A phenylalanine on a helix stood out at the site studied here, a patch of helices, loops and strands on an antibiotic biosynthesis monooxygenase from Alphaproteobacteria. The binder was a nanobody. All structures and binding outcomes were predicted by computation, and none was measured experimentally.

Target sequence: MISLSAIVPAKPGSEAAMKAALMDMAAYVRDNEPGTVDYYISQGIERPQIFTTYERFTDQAALEAHNGSDAIAKFFEIAQPLLDGEILVFIGSEVSTRADRG

Starting nanobody: EVQLVESGGGLVQPGGSLRLSCTTSTSVSSIFLAGWYRQAPGKQRELVASIMKGGKINYADSMKGRFTISRDNARNTVFLEMNNLTTEDTAVYYCNALHFKGDEYLRSYWGQGTQVTVSS

Predicted complex (target, then binder):
Amino acid sequence: MISLSAIVPAKPGSEAAMKAALMDMAAYVRDNEPGTVDYYISQGIERPQIFTTYERFTDQAALEAHNGSDAIAKFFEIAQPLLDGEILVFIGSEVSTRADRG
Amino acid sequence: EVQLVESGGGLVQPGGSLRLSCTTSTSVSSIFLAGWYRQAPGKQRELVASIMKGGKINYADSMKGRFTISRDNARNTVFLEMNNLTTEDTAVYYCNALHFKGDEYLRSYWGQGTQVTVSS
């Protein structure tokens, strides 16, 4: 299981537009990407301009299919002018699962 | 760092054509998403066209059929061919590259822009 964690900073005042773009991406993933096992998006409570994602892929091919999708391109076309700096992206191997909690 | 240099802007009459070029300091085949945006005075910067690393292309709805994005990997250049121009296409056109800085940061780079003016 491959995980991707991202921090997506929106410009102050662009929070609603960034949220909408991220929700459209999540809807596409739900309907079209069986290799994307989970796709979670959150908005900061104290800093609502900061969004985070946590994404789980079955393998490298699933990650590459997600990153090459029309939806990812569309998301970034909308989001690029809304960004307040860099997107932090971390790809990892999952080291714990729900089975670890019984 | 990725540096982007636009060229090919200028003054053109309505109905005319222009070809914009964007030379990049990195391999264009390694750029996650490359594209052209434009900004008219008093308006927000808007997408014109984009091309993904894998070659998939997207156009803003209003540009479909008139504009063509392409790239030349050997010359590290992204092109925008603009046909049947109208006064509404008058704007500064910006090249953009969304590229990984190392393995952990996805960063957007912008050129300085090239002016396109459509006027009779």
């Amino acid at each position: 299981m491959i995980s991707l964690s991202a921090i997506v900073p929106a410009k102050p005042g662009s929070e609603a537009a960034m949220k909408a773009a991220l929700m459209d991406m999540a809807a596409y993933v739900r309907d079209n990407e069986p290799g994307t096992v989970d796709y979670y998006i959150s908005q900061g409570i104290e800093r609502p301009q900061i969004f985070t994602t946590y994404e789980r892929f079955t393998d490298q091919a699933a990650l590459e299919a997600h990153n090459g999708s029309d939806a990812i391109a569309k998301f970034f076309e909308i989001a690029q002018p809304l960004l307040d700096g860099e997107i932090l992206v971390f790809i990892g191997s999952e080291v714990s699962t729900r089975a670890d909690r019984g | 760092e990725v540096q982007l240099v636009e060229s090919g802007g200028g003054l053109v009459q309505p109905g005319g054509s222009l070809r914009l070029s964007c030379t990049t300091s990195t391999s264009v085949s390694s750029i996650f998403l490359a594209g052209w945006y434009r900004q008219a005075p008093g308006k927000q910067r808007e997408l014109v066209a984009s091309i993904m690393k894998g070659g998939k292309i997207n156009y803003a709805d209003s540009m479909k059929g008139r504009f063509t994005i392409s790239r030349d990997n050997a010359r590290n250049t992204v092109f925008l061919e603009m046909n049947n121009l109208t006064t509404e296409d008058t704007a500064v056109y910006y090249c953009n590259a969304l590229h990984f800085k190392g393995d952990e940061y996805l960063r957007s780079y912008w050129g300085q822009g090239t002016q396109v003016t459509v006027s009779s």

Numbering is sequential along each chain rather than by an antibody scheme. Residues named between 64 and 90 belong to the target, and all others to the nanobody.

That phenylalanine, Phe76, initially touched the nanobody's Phe32, Leu33, Leu98 and Leu106. CDR2 faced the target stretch from Gly68 to Glu77, while CDR3 paired with the strand following Glu86. Each candidate was made from, and compared with, the best design so far, called the template.

## Candidate 1

Lys56→Tyr/Asn58→Tyr/Leu98→Ser made the modelled interaction much weaker, leaving no reliable binding geometry. In CDR2, Lys56 had formed a salt bridge with target Asp70, and Asn58 a hydrogen bond with Glu77. In CDR3, Leu98 had rested against Phe76 and Gln80. Losing the charge or the hydrophobic bulk could have been responsible, but the effects were inseparable.

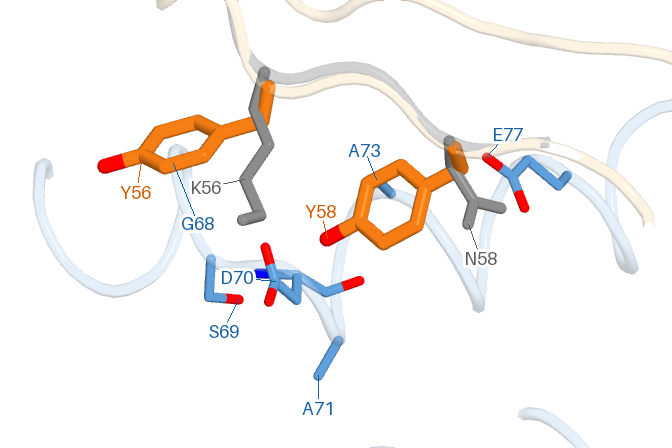
Asn58→Tyr/Lys56→Tyr laid onto the template's pose near Asp70, Ala73 and Glu77, with old side chains gray, new ones orange and target residues blue. Here and below, any dashes link polar atoms that lie close in one sampled model; the description keeps to bonds found in a majority of the models.

## Candidate 2

With Asn58→Leu alone, the modelled interaction was essentially unchanged. Leucine gave up the hydrogen bond to target Glu77 but lay against Ala73, Lys74 and Glu77. The nanobody's Tyr37 and Ser50 also lost their hydrogen bonds to Glu77. Wider packing may have offset these polar losses, and the starting design remained the template.

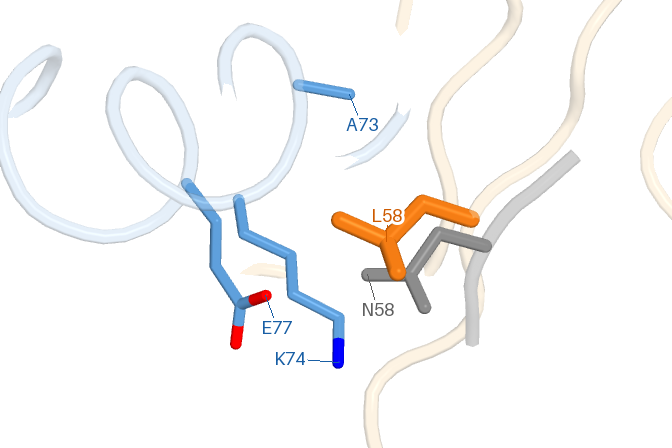
Asn58→Leu beside target Ala73, Lys74 and Glu77.

## Candidate 3

Leu98→Ile likewise made little difference to the modelled interaction and was not kept. Isoleucine covered target Phe76 and Gln80 as leucine had, suggesting that either isomer fitted. Elsewhere, Met52 reached Ile72, while Tyr37 and Ser50 lost their bonds to Glu77.

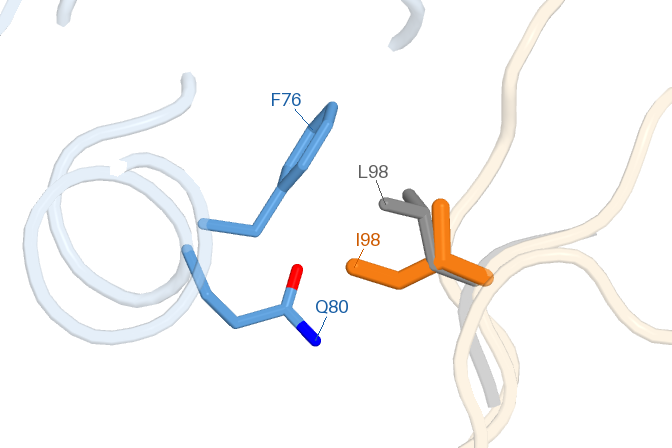
Leu98→Ile with target Phe76 and Gln80.

## Candidate 4

After Tyr105→Gly/Ser108→Glu in CDR3, the modelled interaction weakened sharply, and the nanobody could not be placed with confidence. Tyr105 had lain over target Glu86 and Leu88, and Ser108 had hydrogen-bonded to Gln80. Glycine removed the ring and may have loosened the strand-pairing segment, although neither mutation was isolated here.

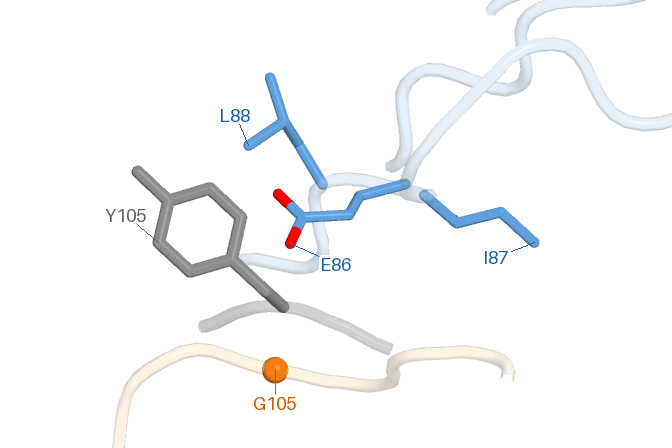
Tyr105→Gly laid onto the template's pose beside target Glu86, Ile87 and Leu88.

## Candidate 5

Lys101→Arg/Glu104→Ile strengthened the modelled interaction, and this CDR3 pair entered the template. Arginine preserved the salt bridge to target Glu86 and added packing against it. Isoleucine kept the backbone hydrogen bond to Val89 and the contact with Phe90, and also reached Leu88. A nonpolar side chain plausibly suited this hydrophobic strand better than glutamate, though either mutation might have contributed. Leu33 lost contact with Phe76.

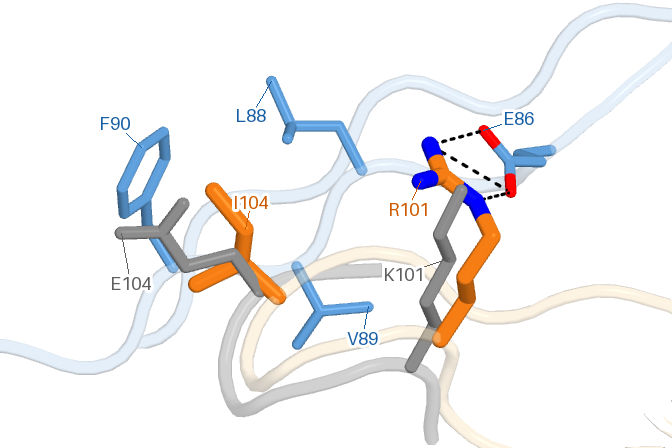
Glu104→Ile/Lys101→Arg with target Glu86, Leu88, Val89 and Phe90.

## Candidate 6

The CDR2 mutations Gly54→Asn/Lys56→Arg/Asn58→Tyr gave a stronger modelled interaction and were carried forward. Asn54 hydrogen-bonded to the backbone of target Gly68, where glycine had made no lasting contact, and Arg56 maintained the Asp70 salt bridge. Whereas Asn58 had only grazed Glu77 in the template, Tyr58 hydrogen-bonded to it and spread across Ala73 and Lys74. Leu33 regained Phe76, while Leu106 lost it. Tyrosine at 58 was therefore unlikely to explain candidate 1 by itself.

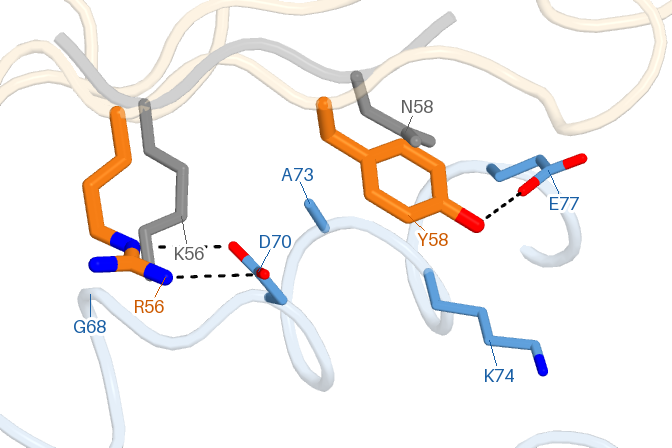
Asn58→Tyr/Lys56→Arg with target Gly68, Asp70, Ala73, Lys74 and Glu77.

## Candidate 7

Asn54→Gly/Arg107→Val weakened the modelled interaction, so the template stood. Restoring glycine in CDR2 removed the hydrogen bond to target Gly68. In CDR3, valine still touched Glu86 but could not replace arginine's salt bridge. Either polar loss could have accounted for the decline.

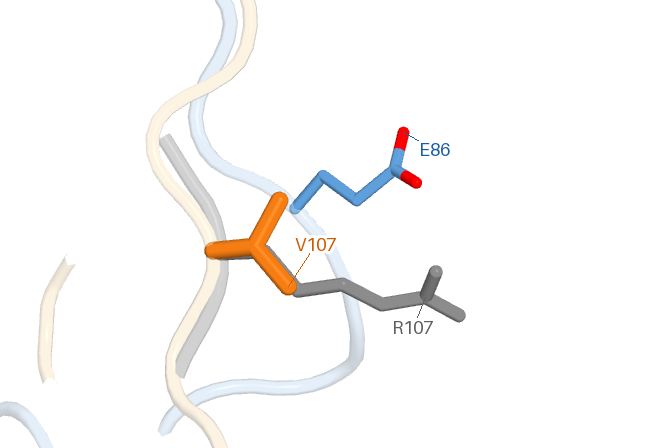
Arg107→Val beside target Glu86.

## Candidate 8

A far weaker modelled interaction followed Tyr58→Ser/Leu98→Val/Ser108→Arg, with no dependable placement of the nanobody. Serine and valine were smaller than the residues that had covered target Ala73, Lys74 and Glu77, and Phe76 and Gln80, respectively. Arginine put a long, charged chain where Ser108 had bonded to Gln80. Both lost packing and crowding were plausible causes.

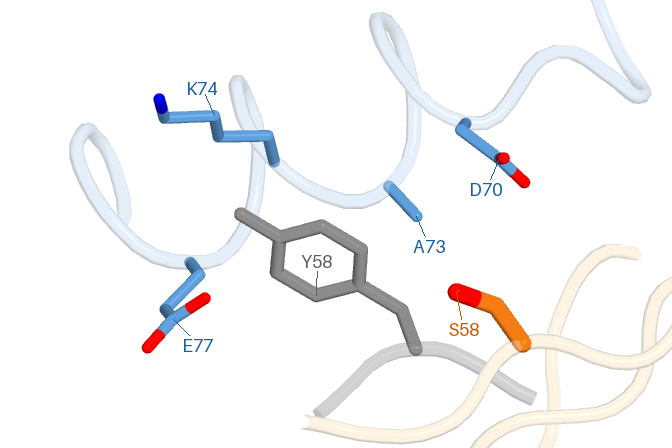
Tyr58→Ser near target Asp70, Ala73, Lys74 and Glu77.

## Candidate 9

Gly102→Asp, in CDR3, made the modelled interaction stronger and was retained. Neither residue touched the target consistently. Ile104 registered packing against target Phe90, while Tyr37 lost contacts with Phe76 and Pro81, and Leu98 with Gln80. These shifts did not explain the gain; an effect on loop shape was one possibility.

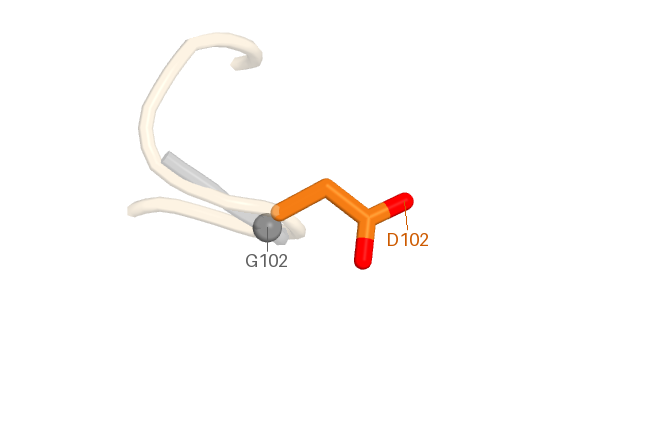
Gly102→Asp, with no target residue near enough to be drawn.

## Candidate 10

With Phe100→Tyr/Arg101→Ser in CDR3, the modelled interaction became much weaker. Tyrosine met target Val89 as phenylalanine had, but serine made no stable contact, abolishing this position's salt bridge with Glu86. That loss seemed the likelier cause, although the added hydroxyl at 100 was never tested alone. Contacts with Ser69, Lys74 and Gln80 also lapsed.

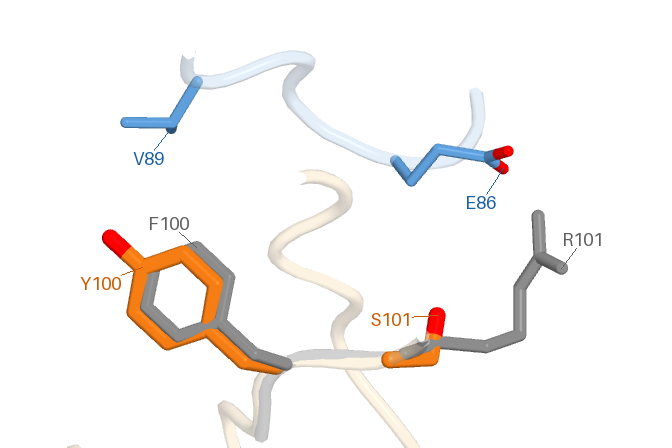
Phe100→Tyr/Arg101→Ser with target Glu86 and Val89.

## Candidate 11

Tyr58→Glu alone greatly weakened the modelled interaction. The packing along the target helix and the hydrogen bond to Glu77 gave way to glancing contacts with Asp70, Ala73 and Lys74, and Met52 lost Ser69. Since uncharged asparagine, leucine and tyrosine had each been accommodated here, repulsion from Asp70 and Glu77 probably compounded the loss of the ring.

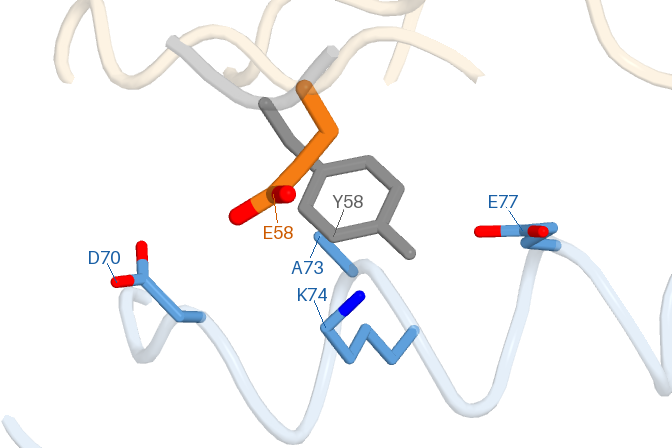
Tyr58→Glu among target Asp70, Ala73, Lys74 and Glu77.

## Candidate 12

The modelled interaction held steady after Ile57→Leu, which was not adopted. Both side chains only brushed target Asp70, so this CDR2 position appeared peripheral despite lying between two interface residues.

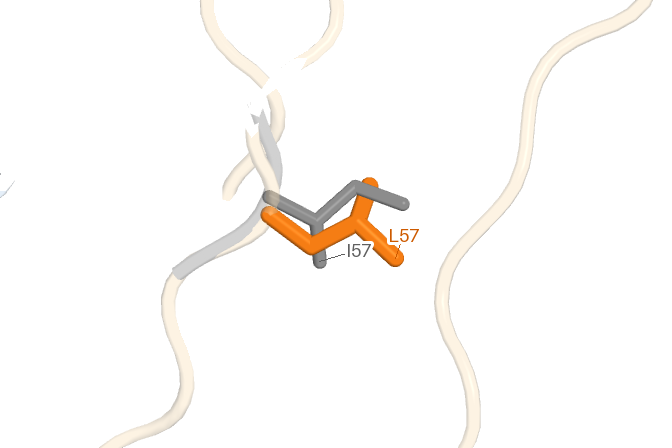
Ile57→Leu, with no target residue within drawing range.

## Candidate 13

Arg101→Pro/Ser108→Asp left the modelled interaction far weaker and the binding geometry uncertain. Proline could not form the salt bridge to target Glu86 and may have distorted CDR3. Aspartate introduced a charge where serine had touched and hydrogen-bonded to Gln80. As in candidate 10, position 101 had lost its positive charge, but again alongside another mutation.

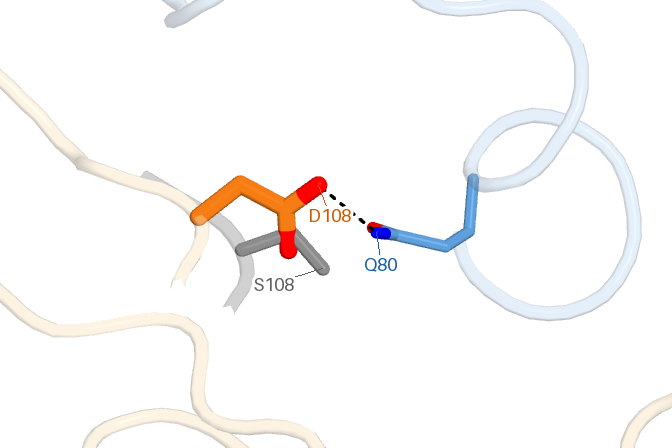
Ser108→Asp beside target Gln80.

## Candidate 14

Under Asn54→Ser/Ile104→Glu/Tyr105→Arg, the modelled interaction weakened markedly. Serine lost the bond to target Gly68. Glu104 kept the backbone bond to Val89 and the Phe90 contact but no longer reached Leu88. Arg105 touched Glu86 and Leu88 like tyrosine, without forming a salt bridge. Tyr58 also lost its Glu77 hydrogen bond. Placing charges over the hydrophobic strand may have added to these losses.

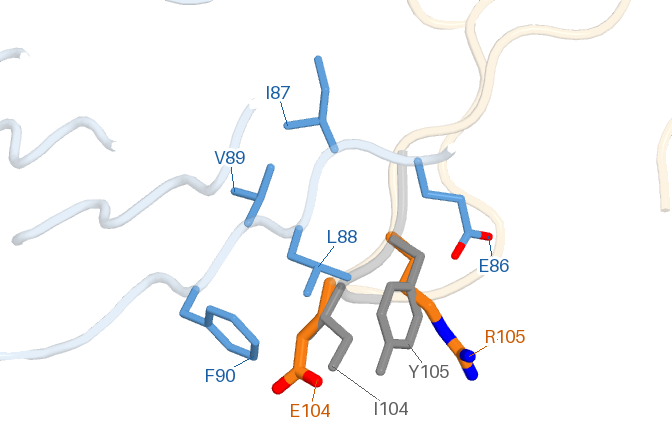
Ile104→Glu/Tyr105→Arg along target Glu86 to Phe90.

## Candidate 15

Ser108→Glu on its own left the modelled interaction about level, and the template was unchanged. Glutamate reproduced serine's hydrogen bond and packing with target Gln80, and Leu98 regained that residue. This tolerance pointed to Tyr105→Gly as the main problem in candidate 4, albeit on an earlier template.

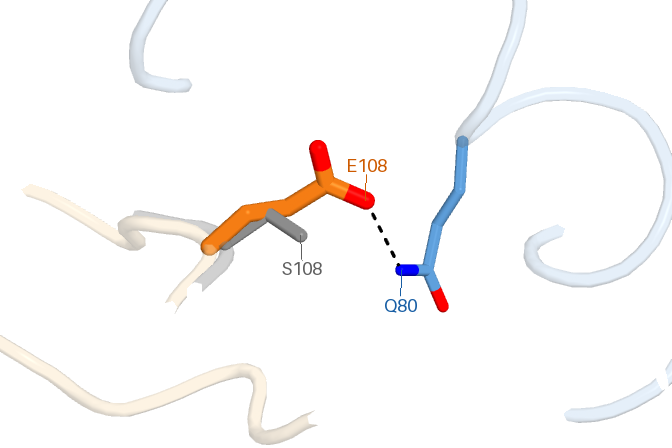
Ser108→Glu beside target Gln80.

## Candidate 16

Phe32→Leu/Phe100→Trp/Tyr105→Asp produced a much weaker modelled interaction with no credible docked arrangement. In CDR1, Phe32 had sat against target Asn67, Ile72 and Phe76; in CDR3, Phe100 had met Val89, and Tyr105 had covered Glu86 and Leu88. The smaller leucine, the bulkier tryptophan or an aspartate beside Glu86 could each have been disruptive.

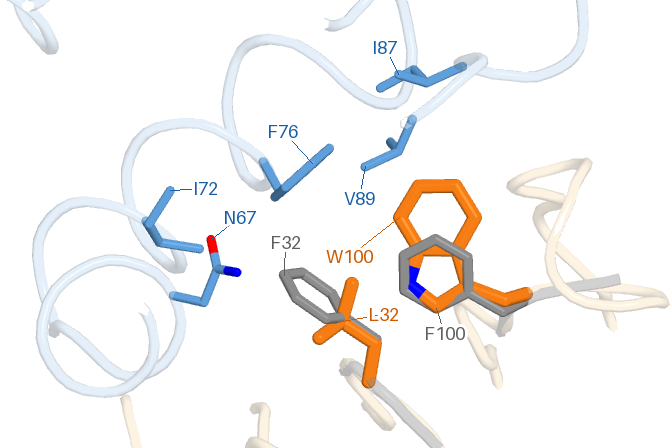
Phe32→Leu/Phe100→Trp laid onto the template's pose near target Asn67, Ile72, Phe76, Ile87 and Val89.

## Candidate 17

The modelled interaction was also much weaker with Asn54→Arg/Leu106→Ile. Arginine lost the bond to target Gly68 and merely skimmed Glu64. Isoleucine kept the backbone bond to Ile87 and added contact with Val89. Tyr37 switched from Gln80 to Glu77, which Ser50 also engaged, while Met52 lost Ser69 and Tyr58 lost Ala73. The nanobody may have shifted on the helix, through either mutation.

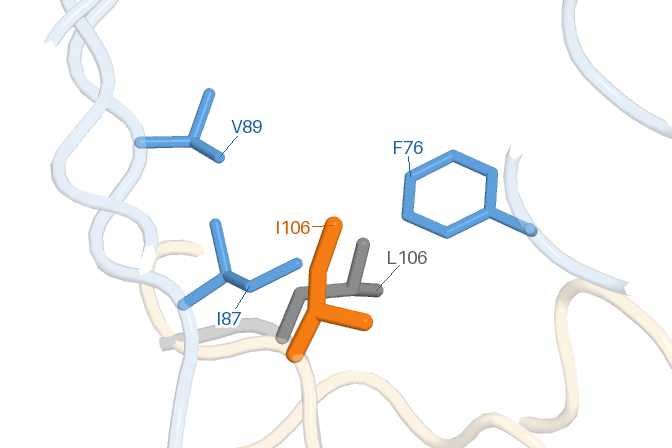
Leu106→Ile with target Phe76, Ile87 and Val89.

## Candidate 18

Tyr58→Asn/Leu106→Phe/Ser108→Lys weakened the modelled interaction severely, and no trustworthy complex emerged. Asparagine removed the ring that had covered target Ala73, Lys74 and Glu77. Phenylalanine added bulk at the residue whose backbone paired with Ile87, and lysine replaced a partner of Gln80. Because Asn58 had supported a defined complex earlier, crowding in CDR3 was a reasonable suspicion.

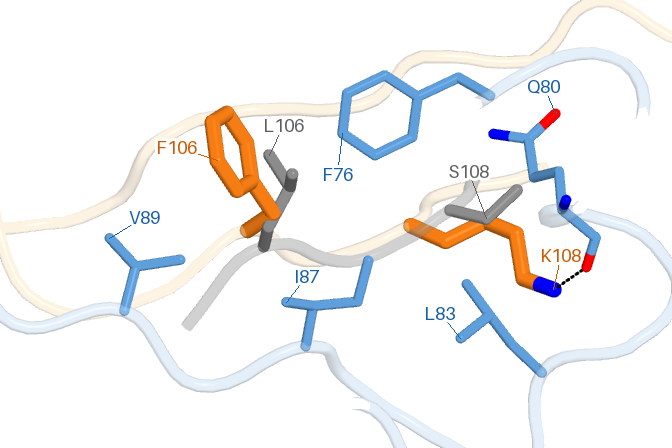
Leu106→Phe/Ser108→Lys near target Phe76, Gln80, Ile87 and Val89.

## Candidate 19

With Met52→Leu/Ser108→Gly, the modelled interaction grew stronger, and both mutations were kept. In CDR2, leucine retained methionine's contacts with target Gly68, Ser69 and Ala73, but not Ile72. Glycine gave up the Gln80 hydrogen bond and scarcely reached that residue. Meanwhile, Asn54 settled against Gly68, Arg56 against Asp70 and Leu98 against Gln80. Closer seating of these neighbours may have outweighed the losses, though neither mutation could be credited alone.

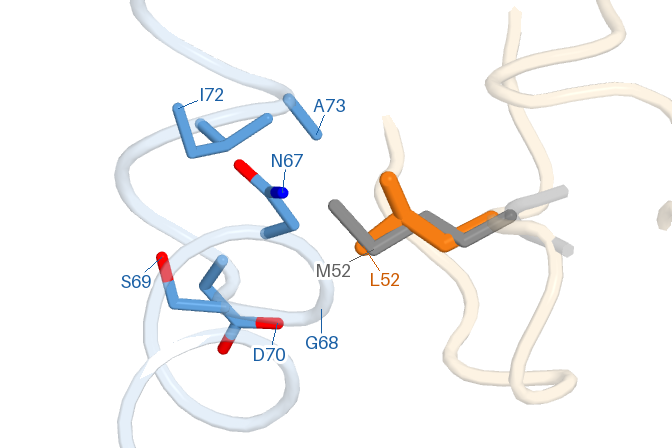
Met52→Leu with target Gly68, Ser69, Ile72 and Ala73.

## The resulting design

Candidate 19 was the best design overall, with a confidently predicted interface and a far stronger modelled interaction than the starting nanobody. It carried Met52→Leu/Gly54→Asn/Lys56→Arg/Asn58→Tyr in CDR2 and Lys101→Arg/Gly102→Asp/Glu104→Ile/Ser108→Gly in CDR3.

Final nanobody: EVQLVESGGGLVQPGGSLRLSCTTSTSVSSIFLAGWYRQAPGKQRELVASILKNGRIYYADSMKGRFTISRDNARNTVFLEMNNLTTEDTAVYYCNALHFRDDIYLRGYWGQGTQVTVSS

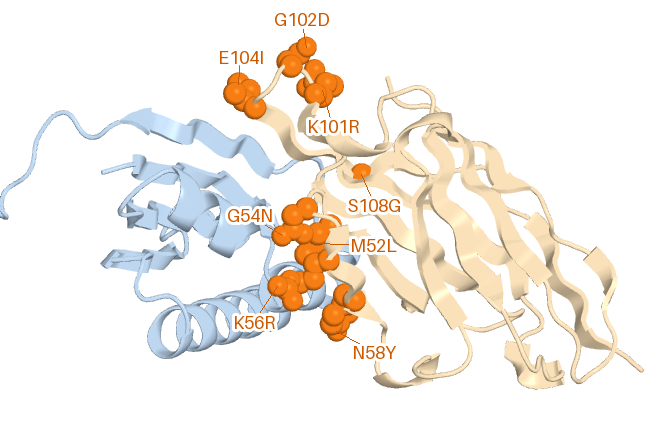
The final complex, with the target pale blue, the nanobody pale orange and side chains differing from the start as orange spheres.

## What the target wants

Around target Phe76, the predictions favored a hydrophobic cluster of Phe32, Leu33, Leu98 and Leu106, with isoleucine acceptable at 98. In CDR2, they favored leucine at 52, asparagine at 54 to bond with the Gly68 backbone, a positive charge at 56 for Asp70, and tyrosine at 58 to cover the helix and bond with Glu77.

Along the target strand, they favored backbone pairing through 104 and 106, hydrophobic or aromatic side chains at 100, 104 and 105, and arginines at 101 and 107 facing Glu86. Aspartate at 102 helped without a direct contact. Gln80 was hydrogen-bonded by Tyr37 and Asn96, and a further bond from 108 appeared dispensable.

The clearest thing to avoid was glutamate at 58. The predictions also disfavored removing the charges at 56, 101 or 107, replacing Asn54, Tyr105 or Leu106, and shrinking Leu98, although those lessons came from combined mutations and were less certain.